# A minibinder on the strands and loops of lactoylglutathione lyase

The surface covered by this binder is a patch of β-strands and neighbouring loops on lactoylglutathione lyase from Bacillota, where hydrophobic side chains lie among charged ones. The binder is a helical miniprotein of 93 residues. Every structure and effect on binding described here comes from computation, not experiment.

Target sequence: MGIIDGKTICQVALVVKDLDKTVEEYAKLFGVPKPEAFRVPEESVAHTQFKGAPSKTRARLAVFDLGQVVLEITEPDEEPSSWKDFLEKNGDGIHHIAFMTDDRDAAVKYFEKNDMPVRHYGEYEGGNYTVFDSKEKLGTFVQVKYEPKK

Starting binder: GFLGELSPEGREVKRKELRPTGRNDKLMQRILDELAKDPALRAHREALRRAYEAFARDPQDDAAGDALLEALRKAAEKNVDVRNLTAPFFYNP

Predicted complex (target, then binder):
């Protein structure tokens, strides 16, 4: 059994300069209402880390539930983050693909052993997400989401 | 999951975010209008409308806030366009 057991991408995530414009274009493309934009959780909940340093980022995002996968679109703010770093270096683009994991510690060990250390970490109510520095080896950043059972 | 369950602490945070403002009133109206497009969701629309009105009368009433969150969740379960509109309250990055 591999480190990514389910083999189902739960999220494809873009980083863009102009969230409102991009979301409007996707709403037109899909023929659906424009989703409501919101921000990542406040620092006291998110405990965001970028390259090992705390960040107060309140990046904006909007989402389209496409059934088997969520399209997430993020506009970074001025605070350090994987999203801001990506945007500055690449412009608008696909930032990561995401998978659920039942064992975050094992995933972190595997990626670190393979020279893909944690790049960005954040928490949310009931779980966390970890973005690995995987673009060179895997073609994009890989994110794992971990939601412990109650 | 897109519509993950909230803990009591998480619900408290979301109740505060749902308090009546011009922006939240407009968002609720957008959700109600979306539900109105499908006659099969009339009961969900009416339940949501009543829950928001009750919460607006006393935004400090935790039970009213919880009822509003539940009405939003049930509506979002039935309709993907509503679900996307409710993401600020239920979606985990």
């Amino acid at each position: 059994m591999g480190i990514i057991d389910g083999k189902t991408i739960c999220q494809v995530a873009l980083v863009v300069k102009d969230l409102d414009k991009t979301v409007e274009e996707y709403a037109k493309l899909f023929g659906v209402p424009k989703p409501e934009a919101f921000r990542v959780p406040e620092e006291s909940v998110a405990h965001t880390q970028f390259k090992g340093a705390p960040s107060k980022t309140r990046a904006r995002l909007a989402v389209f539930d496409l059934g088997q996968v969520v399209l997430e679109i993020t506009e970074p703010d001025e605070e350090p983050s994987s999203w801001k770093d990506f945007l500055e270096k690449n412009g608008d683009g696909i930032h990561h693909i995401a998978f659920m994991t039942d064992d975050r510690d094992a995933a972190v060990k595997y990626f670190e052993k393979n020279d893909m250390p944690v790049r960005h970490y954040g928490e949310y109510e009931g779980g966390n997400y970890t973005v690995f520095d995987s673009k060179e080896k895997l073609g994009t950043f890989v994110q794992v989401k971990y939601e412990p059972k109650k | 999951g897109f519509l993950g369950e909230l803990s009591p602490e998480g619900r408290e945070v979301k109740r505060k975010e749902l308090r009546p403002t011009g922006r939240n009133d407009k968002l609720m109206q957008r959700i109600l209008d979306e539900l109105a497009k499908d006659p099969a969701l009339r009961a969900h629309r009416e339940a949501l409308r009543r829950a928001y009105e009750a919460f607006a009368r006393d935004p400090q009433d935790d039970a009213a806030g919880d009822a509003l969150l539940e009405a939003l969740r049930k509506a979002a379960e039935k309709n993907v366009d509503v679900r996307n509109l409710t993401a600020p309250f239920f979606y985990n990055p």

Each trial makes one substitution in the binder and is compared with the reference, meaning the best design so far.

## Helices 5 and 2 against the target

Trial 1. Would Val80Arg, in helix 5, make this design worse or better at binding?

Prediction: Neither, so the reference stays. Valine rests against target Asp65, and arginine keeps that contact while also reaching target Leu66. It forms no salt bridge with the aspartate, which may be why the added positive charge brings no clear benefit.

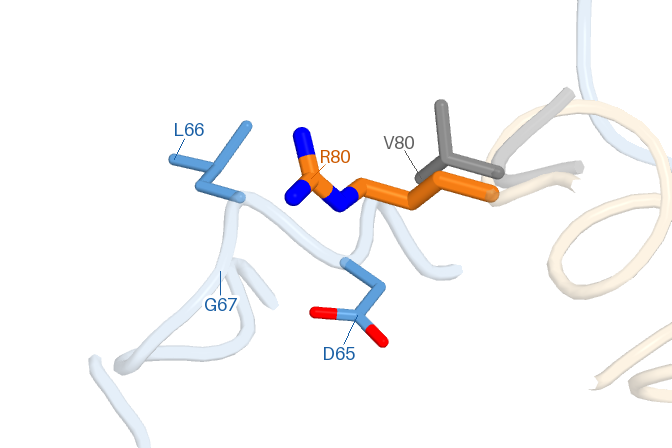
Val80Arg beside target Asp65, Leu66 and Gly67, with the old side chain in gray, the new one in orange and target residues in blue. Dashes in these pictures mark polar contacts in a single prediction; the text follows the consensus of the predictions, so the two can differ.

Trial 2. Should you prioritize Pro88Gln, also in helix 5, when choosing binders to make?

Prediction: No, expected binding falls sharply. The proline lies against target Glu36 and Phe38. The variant cannot be placed reliably on the target, so its contacts are unknown, but a flexible, polar glutamine plausibly fits the aromatic ring less well than compact proline.

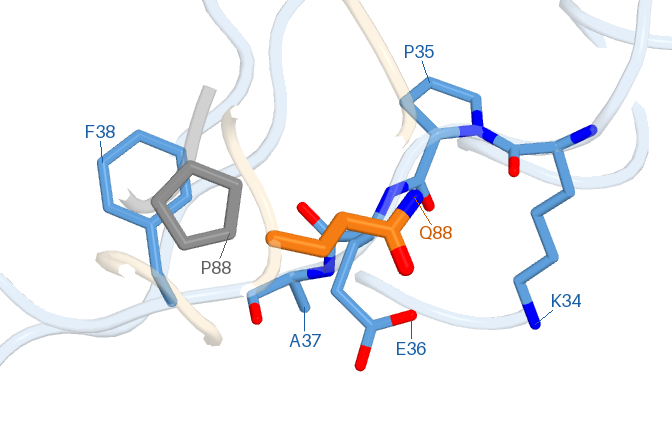
Pro88Gln, laid onto the earlier design's pose, with target residues Lys34 through Phe38.

Trial 3. Does Ala87Gly, one residue earlier, compromise binding relative to the reference?

Prediction: No, it roughly matches the reference, which is retained. Alanine's methyl group meets target Phe38, whereas glycine only grazes it. New contacts elsewhere may compensate: binder Glu5 forms a salt bridge with target Lys150, and binder Asn84 touches target Pro35.

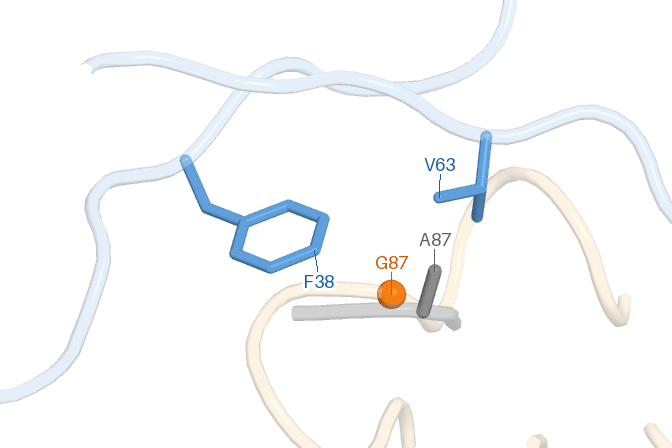
Ala87Gly with target Phe38 and Val63.

Trial 4. Does Leu27Asp, in helix 2, raise, lower or preserve binding?

Prediction: It lowers modelled binding greatly and is discarded. Leucine leans on target Glu36, and no dependable bound arrangement emerges with aspartate. A likely reason is that the substitution puts one negative charge beside another while removing nonpolar surface.

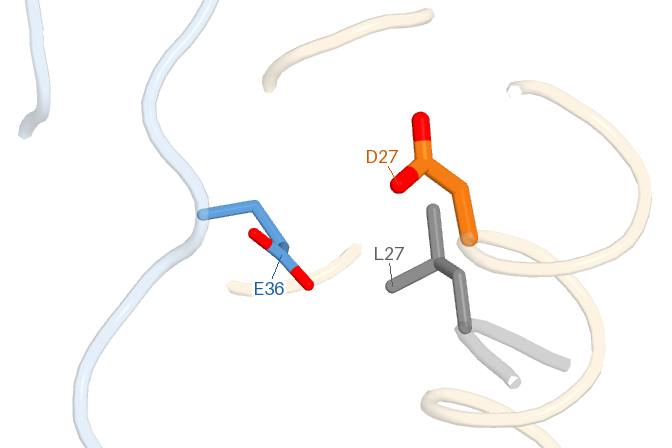
Leu27Asp with target Glu36.

Trial 5. Hypothetically, would Asn84Ile, in helix 5, make binding worse or better?

Prediction: Far worse, and the reference stands. Asparagine sits against target Phe64 and hydrogen-bonds to the backbone of target Asp65. The variant's placement is uncertain, but an isoleucine side chain cannot form such a bond, and its branched shape may fit poorly.

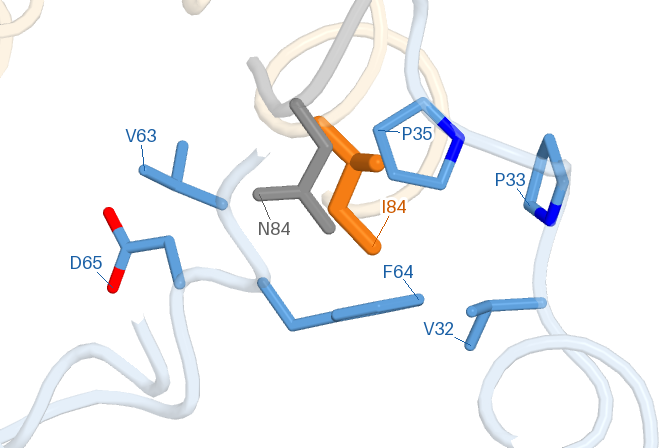
Asn84Ile among target residues including Pro35, Phe64 and Asp65.

Trial 6. Does Asp81Asn, in helix 5, deserve priority?

Prediction: Yes, computed binding rises, and this becomes the reference. Both side chains contact target Pro33. Elsewhere, the backbone of binder Pro93 gains a hydrogen bond to target Gln143, while binder Tyr91 loses contact with target Leu61. Asparagine keeps aspartate's size without its charge, which may suit a nonpolar proline in a region that also carries acids.

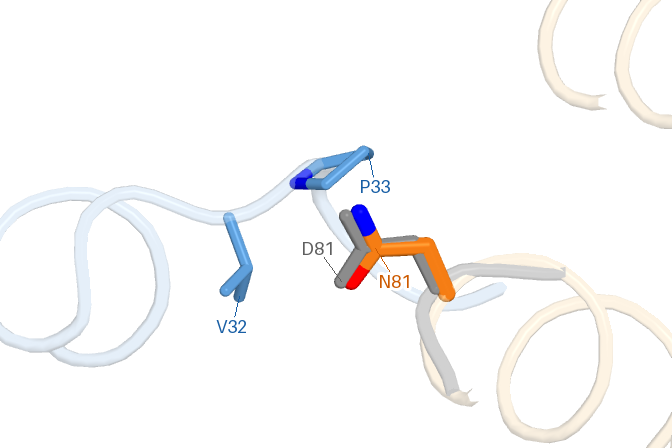
Asp81Asn with target Val32 and Pro33.

Trial 7. Does Asn81Met, at the same position, compromise binding relative to the new reference?

Prediction: Yes, it does, so Asn81 stays. Methionine keeps the contact with target Pro33 and adds Val32. Binder Phe2 also gains contacts with target Asp65 and Val70, and binder Tyr91 regains target Leu61. These additions do not explain the decline, though the three residues seen here suggest a preference for a small, neutral side chain.

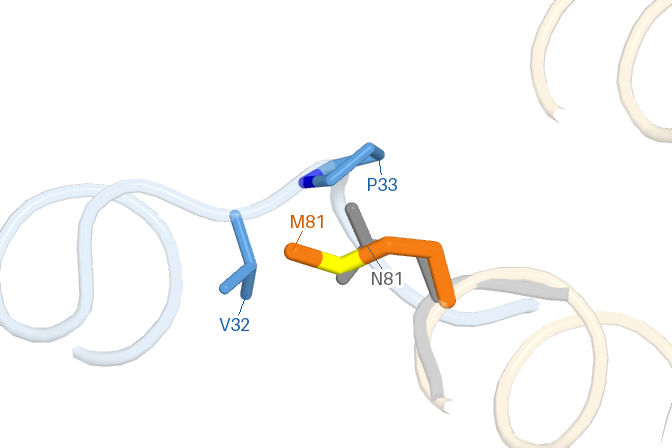
Asn81Met with target Val32 and Pro33.

## The binder's N-terminal loop and helix 3

Trial 8. Is binding raised, lowered or preserved by Leu3Gly, in the N-terminal loop?

Prediction: It is raised, and Gly3 joins Asn81 in the reference. Leucine only brushes target Glu125, and glycine has no lasting target contact. Binder Ser7 gains a backbone hydrogen bond to that glutamate, while the backbone of binder Pro93 loses bonds to target Gln11 and Gln143. Glycine's flexibility may let the loop settle more comfortably on the target.

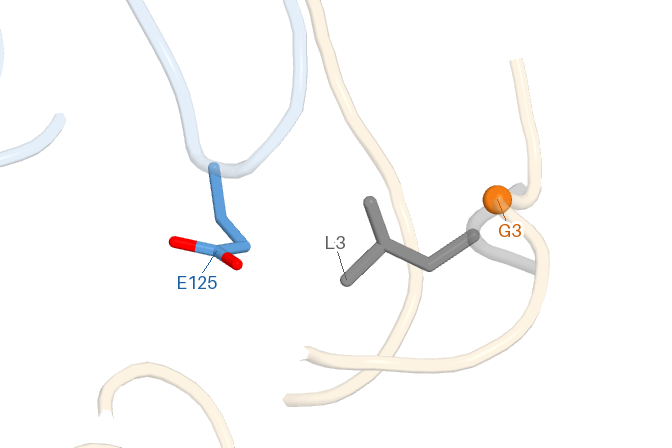
Leu3Gly with target Glu125.

Trial 9. Would Glu53Ala, in helix 3, give a worse binder or a better one?

Prediction: Neither, and it is not carried forward. Neither side chain holds a contact with the target, which probably explains why removing this charge matters little.

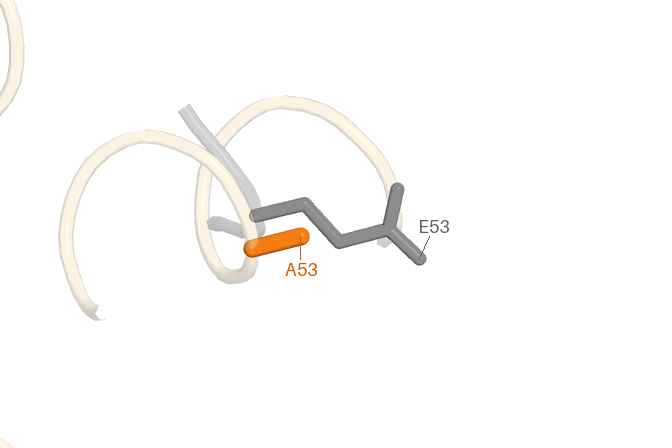
Glu53Ala, with no target residue close enough to be drawn.

## Around target Asp65 and the loop bearing Glu36

Trial 10. Should Arg83Glu, in helix 5, be high on your list to make?

Prediction: No, set it aside; modelled binding drops steeply. Arginine lies against target Asp65 and forms a salt bridge with it. Glutamate still touches the aspartate but brings a like charge close, and binder Ser7 loses its backbone bond to target Glu125. Turning attraction into repulsion is the likeliest cause.

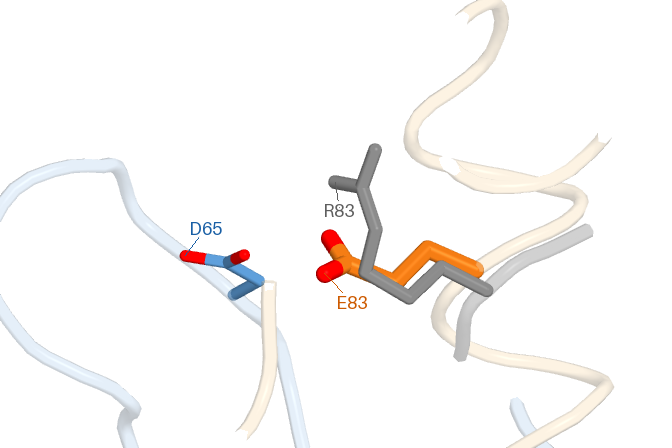
Arg83Glu with target Asp65.

Trial 11. Does Asn84Glu, at the next position, compromise binding?

Prediction: Yes, severely, so Asn84 stays. Like asparagine, glutamate contacts target Phe64 and hydrogen-bonds to the backbone of target Asp65, although binder Arg83 no longer nestles against that aspartate. So modest a change in contacts hardly accounts for the loss. The cost may come from placing a longer, negatively charged side chain near the target's acid.

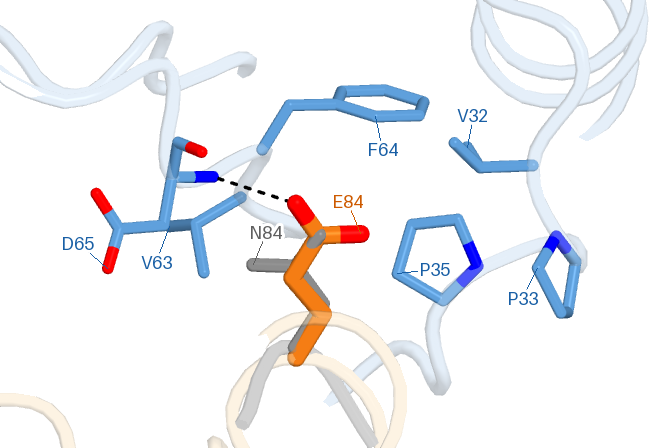
Asn84Glu among target residues including Pro35, Phe64 and Asp65.

Trial 12. Does Arg30Trp, in helix 2, raise, lower or preserve binding?

Prediction: It lowers expected binding by a wide margin and is dropped. Arginine makes a salt bridge with target Glu36 and a hydrogen bond to the backbone of target Lys34. Tryptophan makes neither and merely skims the glutamate, while binder Arg83 loses its packing against target Asp65. Aromatic bulk appears to be a poor replacement for those polar links.

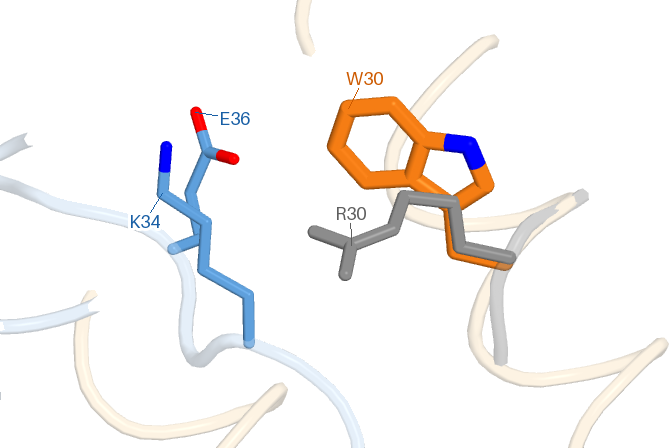
Arg30Trp with target Lys34 and Glu36.

Trial 13. Hypothetically, would Leu85Met, in helix 5, make binding worse or better?

Prediction: Better, and Met85 enters the reference. Leucine makes only glancing contact with target Lys34, Pro35 and Glu36, whereas methionine settles onto target Pro33. Binder Asn84 also gains contact with target Pro35 and a backbone-to-backbone hydrogen bond with target Glu36. The unbranched side chain may allow helix and loop to fit more closely.

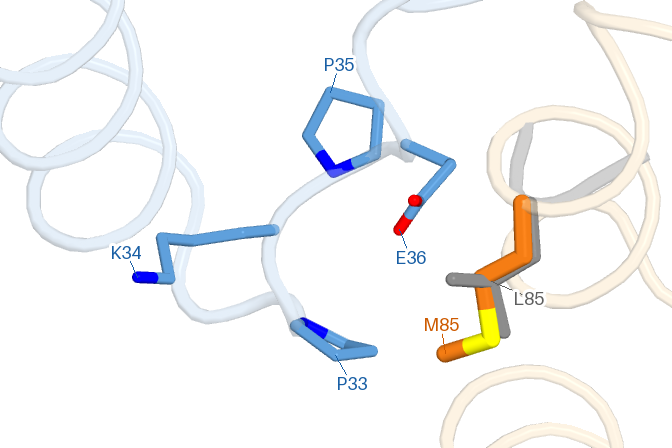
Leu85Met with target Pro33, Lys34, Pro35 and Glu36.

Trial 14. With Met85 now beside it, should Asn84Ile be prioritized?

Prediction: No, computed binding again falls sharply, and the reference holds. Asparagine now touches target Pro35 and Phe64 and has hydrogen bonds with the backbones of target Glu36 and Asp65. With isoleucine, the complex again has no trustworthy arrangement. The same result in two backgrounds suggests that the problem lies at this position itself.

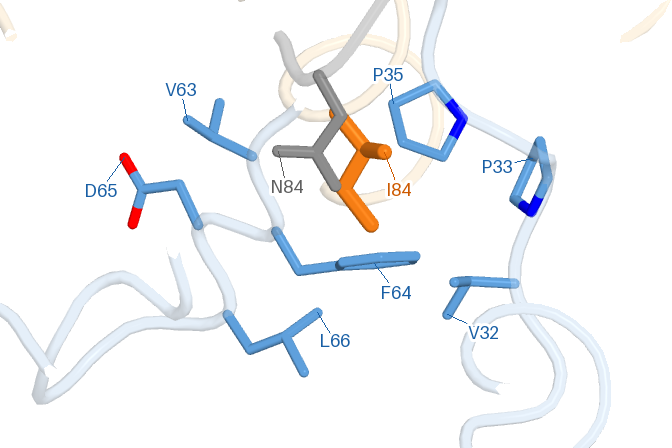
Asn84Ile among target residues including Pro35, Phe64, Asp65 and Leu66.

## The binder's helices 1 and 2

Trial 15. Does Lys14Tyr, in helix 1, compromise binding relative to the reference?

Prediction: Yes, so Lys14 is kept. Neither lysine nor tyrosine engages the target consistently, and the contacts leave this result unexplained. An indirect effect on the binder's shape or charge is possible.

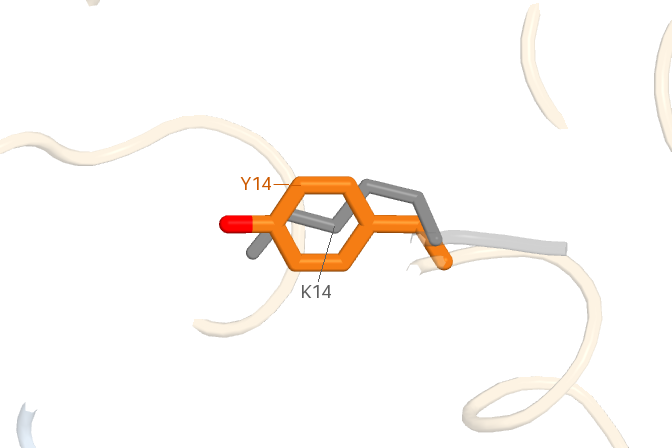
Lys14Tyr, with no target residue near enough to be shown.

Trial 16. Does Lys26Arg, in helix 2, raise, lower or preserve binding?

Prediction: It roughly preserves modelled binding, and the reference is unchanged. Both residues are positively charged and neither maintains a target contact, so the interface probably experiences little difference.

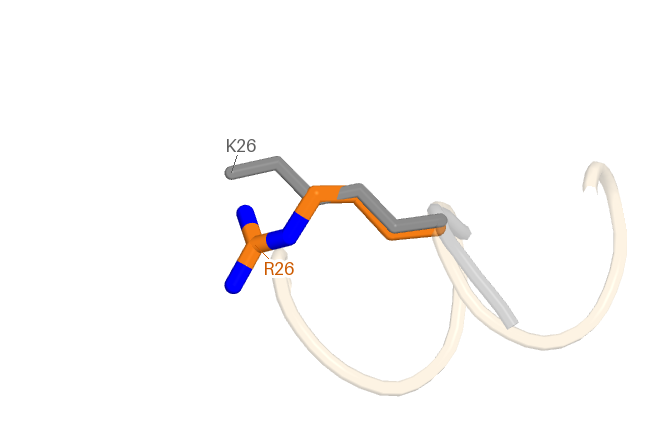
Lys26Arg, with no target residue within drawing range.

## The whole interface

The best design overall carries Leu3Gly, Asp81Asn and Leu85Met. It is predicted to bind far better than the starting design, and its interface is modelled with confidence.

Final binder: GFGGELSPEGREVKRKELRPTGRNDKLMQRILDELAKDPALRAHREALRRAYEAFARDPQDDAAGDALLEALRKAAEKNVNVRNMTAPFFYNP

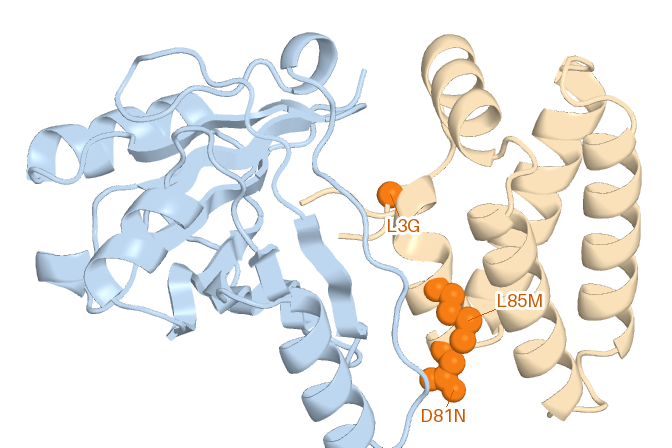
The final complex, with the target in pale blue, the binder in pale orange and side chains that differ from the start as orange spheres.

The predictions favor a binder that meets the target's acids with positive charge: Arg30 for target Glu36, and Arg83 for target Asp65. They also favor neutral, hydrogen-bonding Asn84 between the target's loop and strand, nonpolar Leu27 against target Glu36, and compact Pro88 against target Glu36 and Phe38. Around target Pro33, the preferred binder residues are small, uncharged Asn81 and flexible, hydrophobic Met85. In the binder's N-terminal loop, glycine is favored over leucine at position 3.

Binder Tyr91 covers target Phe38, Leu61, Val63 and Val70 and hydrogen-bonds to target Gln11 and Glu72, while binder Asn92 and Pro93 meet target Tyr124 and Lys145. No trial tests these three positions, so their importance is only inferred from their contacts. Binder positions 26, 53, 80 and 87 each tolerate the one substitution tried.

The predictions argue against acids at binder positions 27, 81, 83 and 84, and against trading the polar side chains of Arg30, Asn81 and Asn84 for the hydrophobic ones tried. They also disfavor glutamine at position 88 and, although it has no steady contact with the target, tyrosine at position 14.